# Design review: a minibinder against a bacterial endonuclease

The target is a bacterial endonuclease, possibly a single domain of it.

Target sequence: MFHVYILESLKDKSQYVGFTQNLDLRLNYHNNKKVKSTKSKTPWKIIYTEKFDTRIEARSKEKYLKSATGRKFRKNLFRNSGD

Starting binder sequence: PKEEVKSEALKAMVKGDEIAEYAETAEDIERIAEEISGLILSKLERLSESRRLMAEVKELLKTVKSSSADPEKKREKLKDVMDKAELLIKKRLQ

Computed backbone of the complex, before any changes:
């Protein structure tokens, strides 16, 4: 089981896209400042998850979400999700 | 059997992704790529018809060492190479 996820920084609203086999462990790793690219903007919250049966499907989605087109998709999807 | 070897090789790749998530330096990522290569090859060598596939997988993973010295870029290269290796293994051992 593979998960693609998007984190949002509580500090500055920046986003991080990743994939993992264990969401809870990975989120804790980010928030414990163990990931160089995200440690300066802790804490993070998960704002999106999607499950995949295969690595290839998850990797395809992760790469899409990291692309320029995917950034437009994420911006459009989440600007209306604010409460 | 062919299906068992395929499954074991793919599981080695999954484990490699997990380990690479926590690598912090370019040198660690290179070492992980070599370890993944060795593990995949050890599974594939159980099939007598896999010599060409083994050479192709080995060559793919070898390209991680010569890639960018930036750890983030090298990690992405490893993931891309493993994507290619996975497709190759699935096609050759279907």
């Amino acid at each position: 089981m593979f998960h693609v996820y998007i984190l949002e920084s509580l500090k500055d609203k920046s986003q991080y896209v990743g994939f993992t086999q264990n969401l809870d462990l990975r989120l804790n790793y980010h928030n414990n400042k163990k990931v160089k690219s995200t440690k300066s903007k802790t804490p993070w919250k998960i704002i999106y998850t999607e499950k995949f049966d295969t690595r290839i499907e998850a990797r395809s989605k992760e790469k899409y979400l990291k692309s320029a087109t995917g950034r437009k998709f994420r911006k459009n999807l989440f600007r209306n999700s604010g409460d | 059997p062919k299906e068992e070897v395929k499954s074991e090789a793919l599981k080695a790749m999954v484990k490699g992704d997990e380990i690479a998530e926590y690598a912090e330096t370019a040198e660690d990522i290179e070492r992980i790529a070599e370890e993944i290569s060795g593990l995949i090859l050890s599974k594939l060598e159980r099939l007598s018809e896999s010599r060409r596939l083994m050479a192709e997988v080995k060559e793919l993973l070898k390209t991680v060492k010569s890639s960018s010295a930036d750890p983030e870029k090298k990690r992405e290269k490893l993931k891309d190479v493993m994507d290619k290796a996975e497709l190759l293994i699935k096609k050759r051992l279907q």

All structures and outcomes described here are computed predictions, plausible but untested by experiment.

## Met82Tyr/Asp83Trp

Met82Tyr/Asp83Trp, in the binder's fourth helix, is predicted to bind about as well as the starting design, which remains the incumbent. Binder Asp83 forms salt bridges with target Arg55, Arg59 and Lys63. Tryptophan instead lies against target Ile56 and Arg59 and hydrogen-bonds to Ser60 and the Ile56 backbone, which may offset the lost charge pairing. Either residue at binder position 82 only grazes target Arg55.

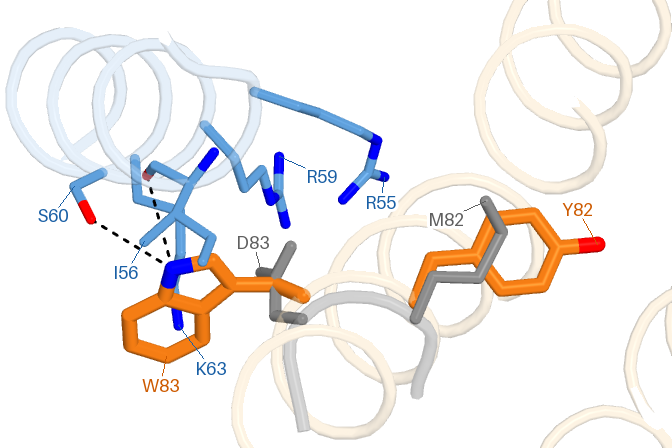
Met82Tyr/Asp83Trp, with old side chains in gray, new ones in orange, and target Arg55, Ile56, Arg59, Ser60 and Lys63 in blue. Each close-up shows one of several predicted models, with close polar atoms joined by dashes; the text follows the consensus of the predictions, so the two can differ.

## Asp17Phe

With Asp17Phe, in the first helix, the design is predicted to bind far worse. The aspartate rests against target Phe19 and pairs with Arg55. The variant cannot be placed reliably, so its contacts are unknown, but a bulky, uncharged ring is probably a poor substitute for that small acid.

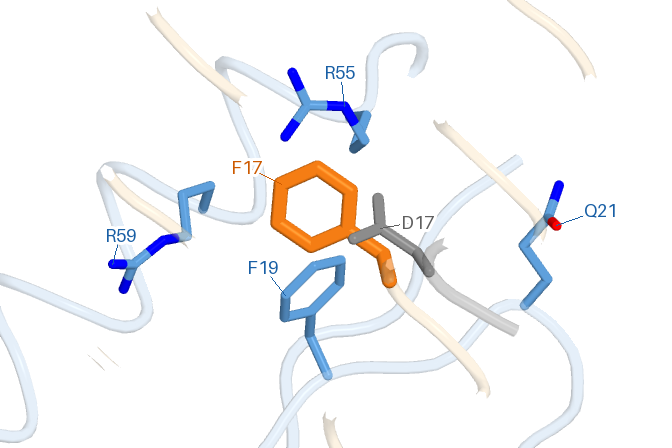
Asp17Phe with target Phe19, Gln21, Arg55 and Arg59.

## Tyr22Gln

Tyr22Gln leaves predicted binding essentially unchanged and is not kept. The binder's tyrosine lies against target Arg26 and Tyr29, while glutamine retains only the Tyr29 contact. The aromatic ring therefore seems dispensable.

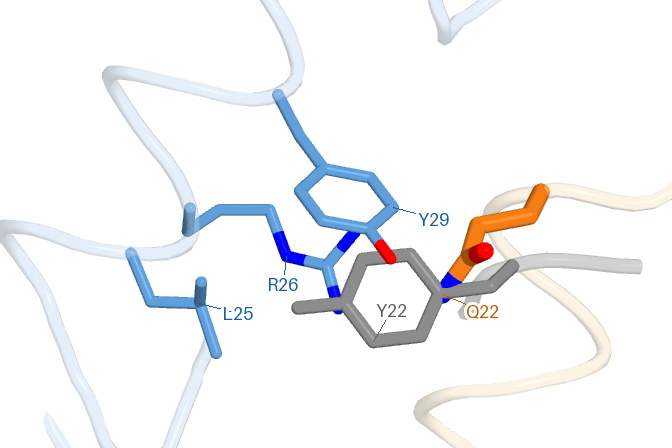
Tyr22Gln with target Leu25, Arg26 and Tyr29.

## Tyr22Ile

The Tyr22Ile variant is predicted to bind better and becomes the incumbent. Like glutamine, isoleucine keeps contact with target Tyr29 and gives up Arg26, so its advantage may come from presenting a compact, nonpolar surface to the Tyr29 ring. One helical turn away, binder Glu18 also gains a hydrogen bond to the backbone of target Gln21.

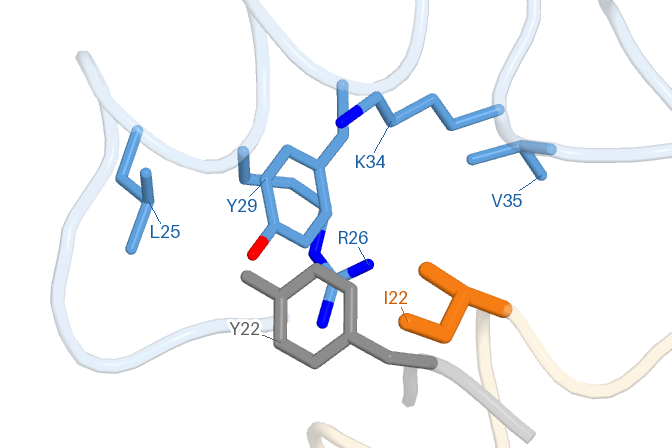
Tyr22Ile with target Leu25, Arg26, Tyr29, Lys34 and Val35.

## Leu10Met

Leu10Met makes little difference to predicted binding, and leucine stays. Both side chains lean on target Arg55 from the first helix, presumably offering similar nonpolar surfaces to the arginine.

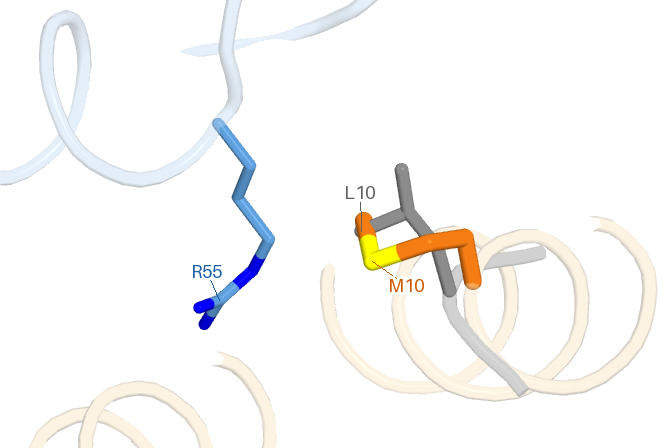
Leu10Met beside target Arg55.

## Asp17Leu

Carrying Asp17Leu, the binder is predicted to bind much worse than the incumbent. Leucine still touches target Arg55, but the salt bridge and the contact with target Phe19 disappear. Binder Leu10 and Glu86 also lose their packing against that arginine. Together with the phenylalanine result, this suggests that hydrophobic contact cannot replace the carboxylate here.

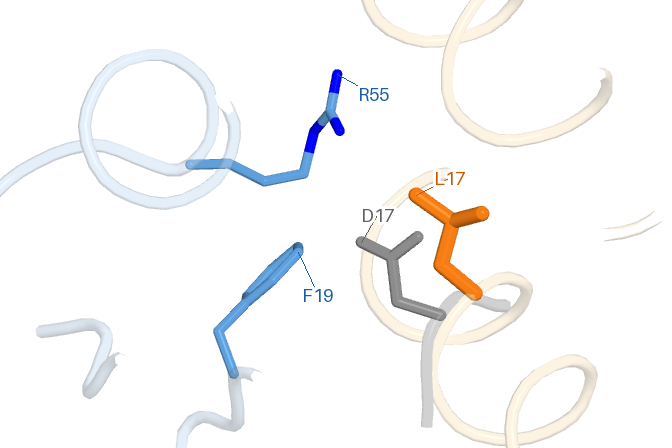
Asp17Leu with target Phe19 and Arg55.

## Met13Phe/Lys79Leu

Met13Phe/Lys79Leu is predicted to bind better, and both changes join Tyr22Ile in the incumbent. Binder Lys79 pairs with target Glu62 but also sits near the positive charges of Arg59 and Lys66. Leucine gives up that salt bridge and keeps the packing against target Arg59, plausibly relieving repulsion.

Binder Phe13 brushes target Gln21 and Arg55, where methionine makes no lasting contact. Elsewhere, binder Glu21 gains a salt bridge to target Arg26 and contact with Val35, while binder Glu76 loses its pairing with target Lys66. Because the changes arrive together, neither can take the credit alone.

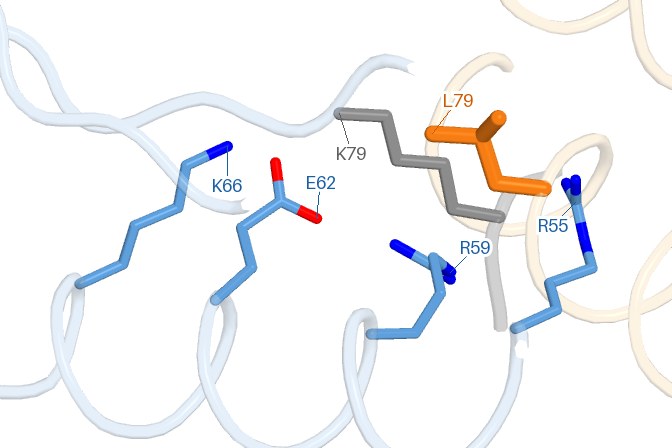
Lys79Leu with target Arg55, Arg59, Glu62 and Lys66.

## Leu79Trp/Asp83Gln

The Leu79Trp/Asp83Gln variant is predicted to bind far worse. In the incumbent, Leu79 rests on target Arg59, while binder Asp83 bridges to target Arg55 and Arg59 and touches Ile56. No dependable arrangement emerges for the variant. Crowding at position 79 may contribute, since the earlier Asp83Trp variant tolerates losing the acid, but the changes are not separated.

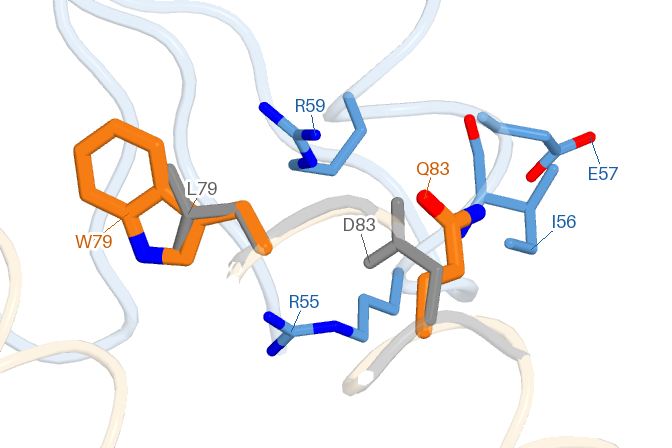
Leu79Trp/Asp83Gln laid onto the earlier design's pose, with target Arg55, Ile56, Glu57 and Arg59.

## Phe13Met/Asp80Ala

With Phe13Met/Asp80Ala, the design is predicted to bind worse. Binder Asp80 forms salt bridges with target Arg59 and Lys63, whereas alanine scarcely reaches Arg59. Restoring methionine at position 13 removes the light contacts with target Gln21 and Arg55. Binder Asp83 picks up target Lys63 but loses Ile56. Either change could account for the decline.

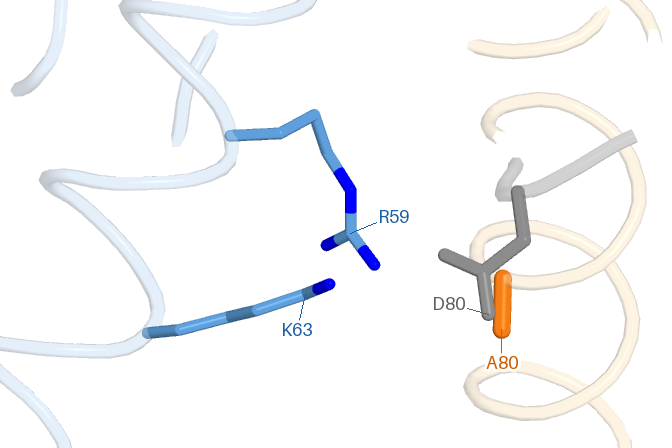
Asp80Ala with target Arg59 and Lys63.

## Glu21Leu

Glu21Leu is predicted to bind worse than the incumbent. Leucine preserves the glutamate's packing against target Arg26 and Val35, but cannot reproduce its salt bridge to Arg26 or hydrogen bond to Tyr16. These polar interactions appear to be what makes glutamate the better fit.

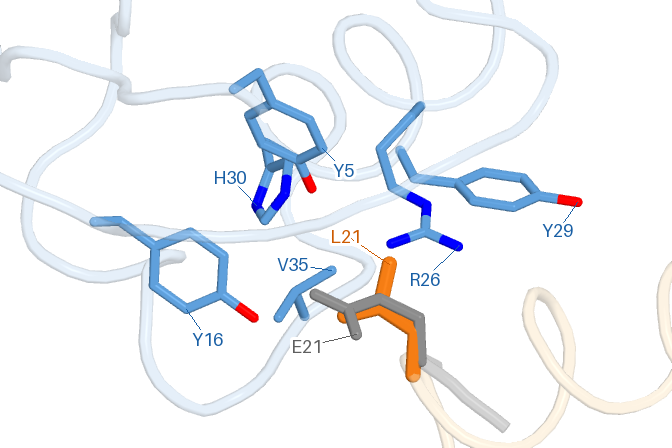
Glu21Leu with target residues including Tyr16, Arg26, Tyr29 and Val35.

## Glu21Leu/Met82Gln

The combination Glu21Leu/Met82Gln is predicted to bind far worse. The binder shifts, placing its Leu21 against target Arg26 and Tyr29, and its Gln82 more firmly against target Arg55 than the methionine sits. Binder Asp17 loses target Phe19 and the Arg55 salt bridge, turning to Thr20 instead. Since Glu21Leu alone costs less, Met82Gln seems to add to the damage in this background.

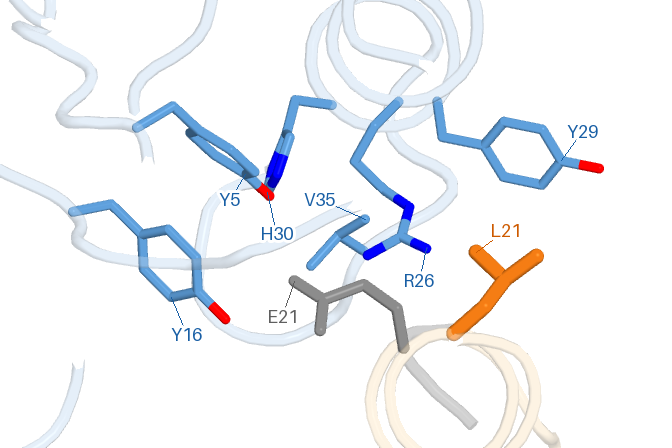
Glu21Leu in the paired variant, with target Tyr5, Tyr16, Arg26, Tyr29, His30 and Val35.

## Ile22Val/Glu86Gln

Ile22Val/Glu86Gln yields a design predicted to bind much worse. Valine meets target Tyr29 and Lys34 as isoleucine does, and glutamine stays against target Arg55, so the contacts do not explain the drop. A smaller nonpolar surface and a lost negative charge near the arginine are both possible causes.

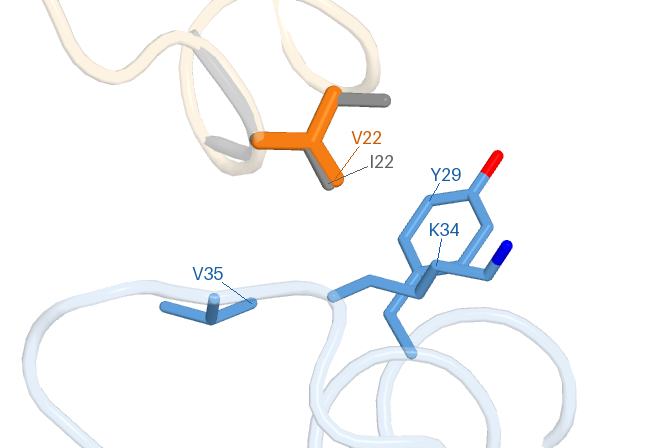
Ile22Val with target Tyr29, Lys34 and Val35.

## Glu18Leu/Ile22Glu

With Glu18Leu/Ile22Glu, the binder is predicted to bind far worse. Its Glu18 hydrogen-bonds to target Thr20, touches Leu25 and pairs with Arg26; leucine offers only packing against Arg26 and Tyr29. At binder position 22, glutamate leaves target Tyr29 and Lys34 for Val35 and a hydrogen bond to Ser37. Exchanging the acidic and nonpolar positions may mismatch both with their surroundings.

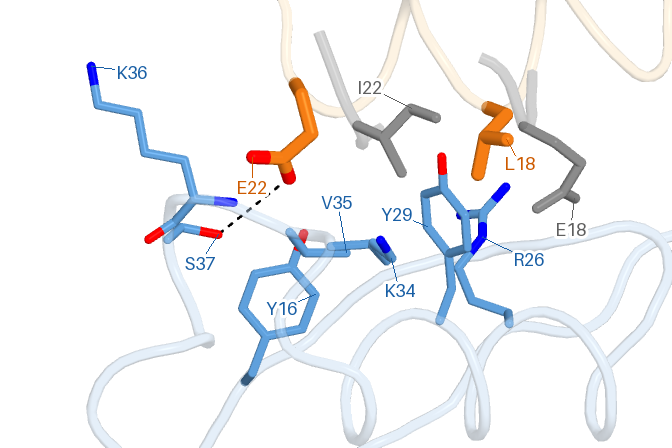
Glu18Leu/Ile22Glu with target residues including Arg26, Tyr29, Lys34, Val35 and Ser37.

## Asp17Trp/Ile22Gln

The Asp17Trp/Ile22Gln variant is predicted to bind much worse. Its placement is too uncertain to assign contacts. Tryptophan cannot supply the aspartate's salt bridge to target Arg55, and glutamine replaces the nonpolar side chain facing target Tyr29 and Lys34. The earlier results at binder position 17 make tryptophan the likelier cause, although losing isoleucine may contribute.

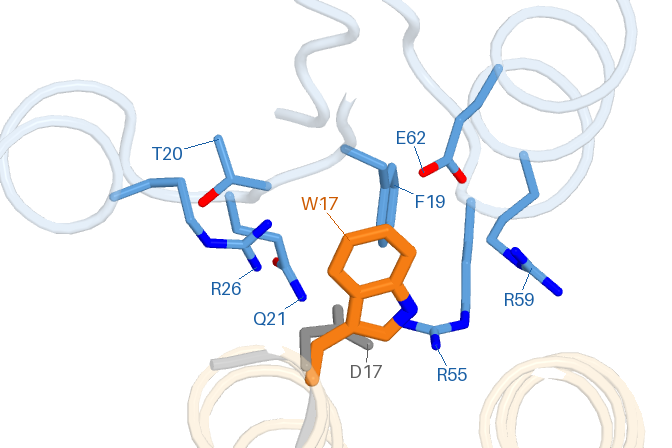
Asp17Trp laid onto the earlier design's pose, with target residues including Phe19, Gln21, Arg26 and Arg55.

## Phe13Leu/Glu76Asn

Phe13Leu/Glu76Asn is predicted to bind worse. In the incumbent, Glu76 pairs with target Arg59 and Lys63, while the shorter, neutral asparagine finds no stable partner. Binder Leu13 still skims target Arg55 but no longer Gln21. Lost charge pairing is a reasonable explanation, though the simultaneous loss of the phenylalanine leaves it uncertain.

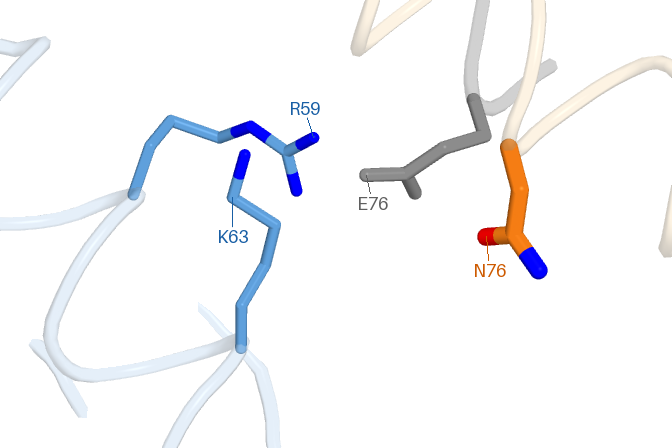
Glu76Asn with target Arg59 and Lys63.

## Lys43Ala

With Lys43Ala, in the binder's second helix, the design is predicted to bind far worse. Neither side chain makes persistent contact with the target, so the interface offers no explanation. An effect on the binder's own fold is possible.

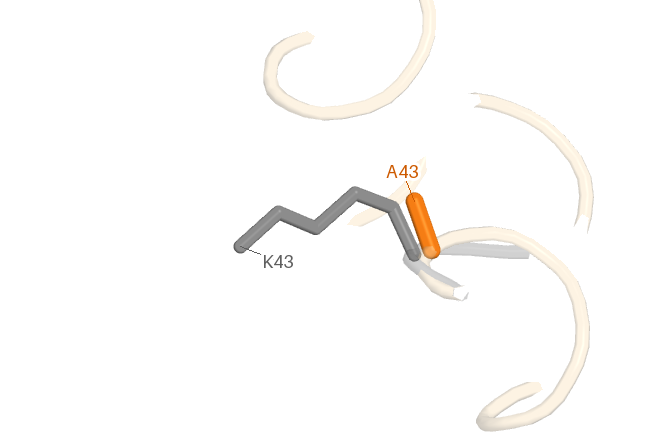
Lys43Ala, with no target residue close enough to draw.

## Glu18Leu

On its own, Glu18Leu is predicted to bind much worse than the incumbent. The glutamate's links to target Thr20 and Arg26 vanish, and leucine finds no consistent contact. The binder moves, and its Asp17 loses target Phe19 and Arg55. Binder Glu24 and Glu72 take over target Thr20 and Arg26, respectively. This suggests that Glu18 helps hold the binder's first helix in register.

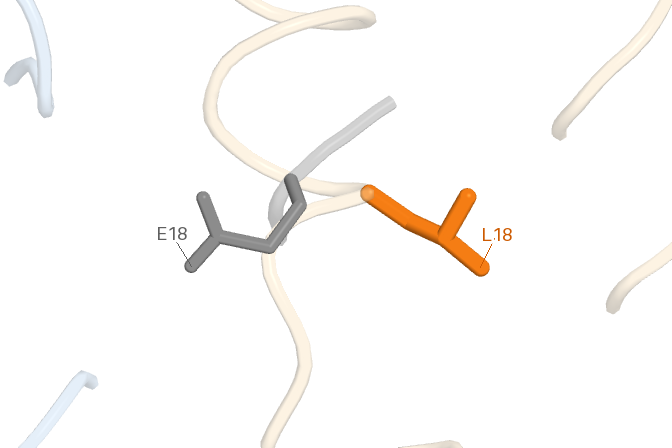
Glu18Leu with the old binder laid onto the new pose and no target residue close enough to draw.

## Thr63Ser

Thr63Ser, in the binder's third helix, is predicted to bind better and is carried forward. Neither threonine nor serine steadily touches the target. Binder Leu10 regains contact with target Arg55, while binder Asp17 loses a backbone hydrogen bond to target Arg26. These differences do not clearly explain the gain, which may be indirect.

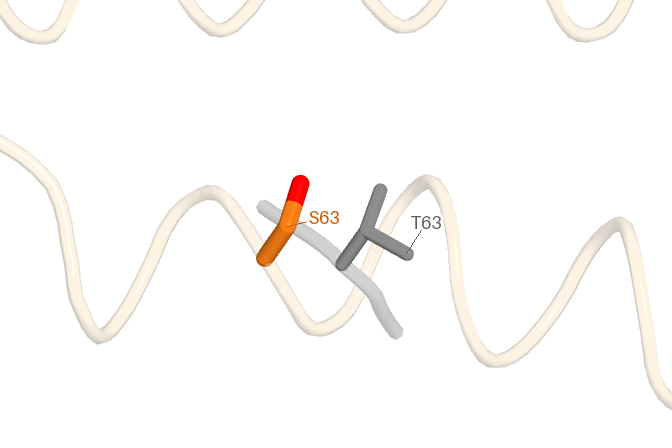
Thr63Ser, with no target residue near enough to show.

## Met13Phe/Tyr22Ile/Thr63Ser/Lys79Leu

The best design overall carries Met13Phe/Tyr22Ile/Thr63Ser/Lys79Leu. It is predicted to bind far better than the starting design, with a confidently modelled interface.

Final binder sequence: PKEEVKSEALKAFVKGDEIAEIAETAEDIERIAEEISGLILSKLERLSESRRLMAEVKELLKSVKSSSADPEKKREKLLDVMDKAELLIKKRLQ

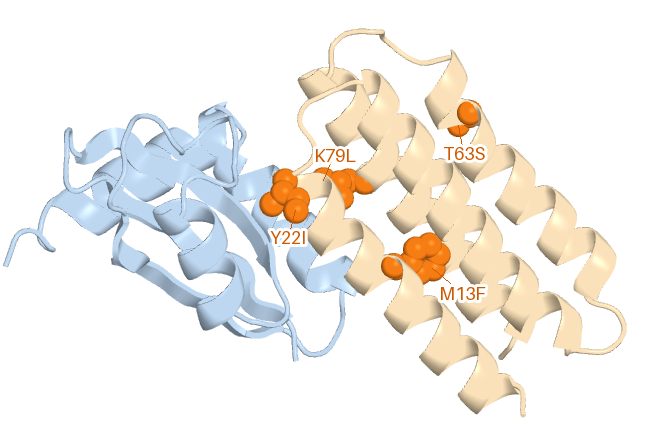
The final complex, with the target in pale blue, the binder in pale orange and side chains that differ from the start as orange spheres.

The predictions favor acidic side chains facing the target's basic surface, with nonpolar contacts beside them. The clearest preferences lie on the binder's first helix: Asp17 for target Phe19 and Arg55, Glu18 for target Thr20 and Arg26, and Glu21 for target Tyr16 and Arg26. At binder position 22, facing target Tyr29 and Lys34, isoleucine fares best of the residues tried. Binder Leu10 and Phe13 lie against target Arg55, and binder Val14, never varied, meets target Phe2 and Gln21.

On the fourth helix, the favored design spreads Glu76, Asp80, Asp83 and Glu86 across target Arg55, Arg59 and Lys63. Binder Leu79 and Leu87 add nonpolar contact with target Arg59 and Ile56, respectively. Individual preferences here are less certain because every change comes paired with another, and position 83 accepts tryptophan in one such pair.

The predictions argue against hydrophobic replacements at binder positions 17, 18 and 21, and against alanine at 43 despite its lack of target contact. More tentatively, they disfavor a positive charge or a large ring at 79, and neutralizing the acids at 76, 80 and 86.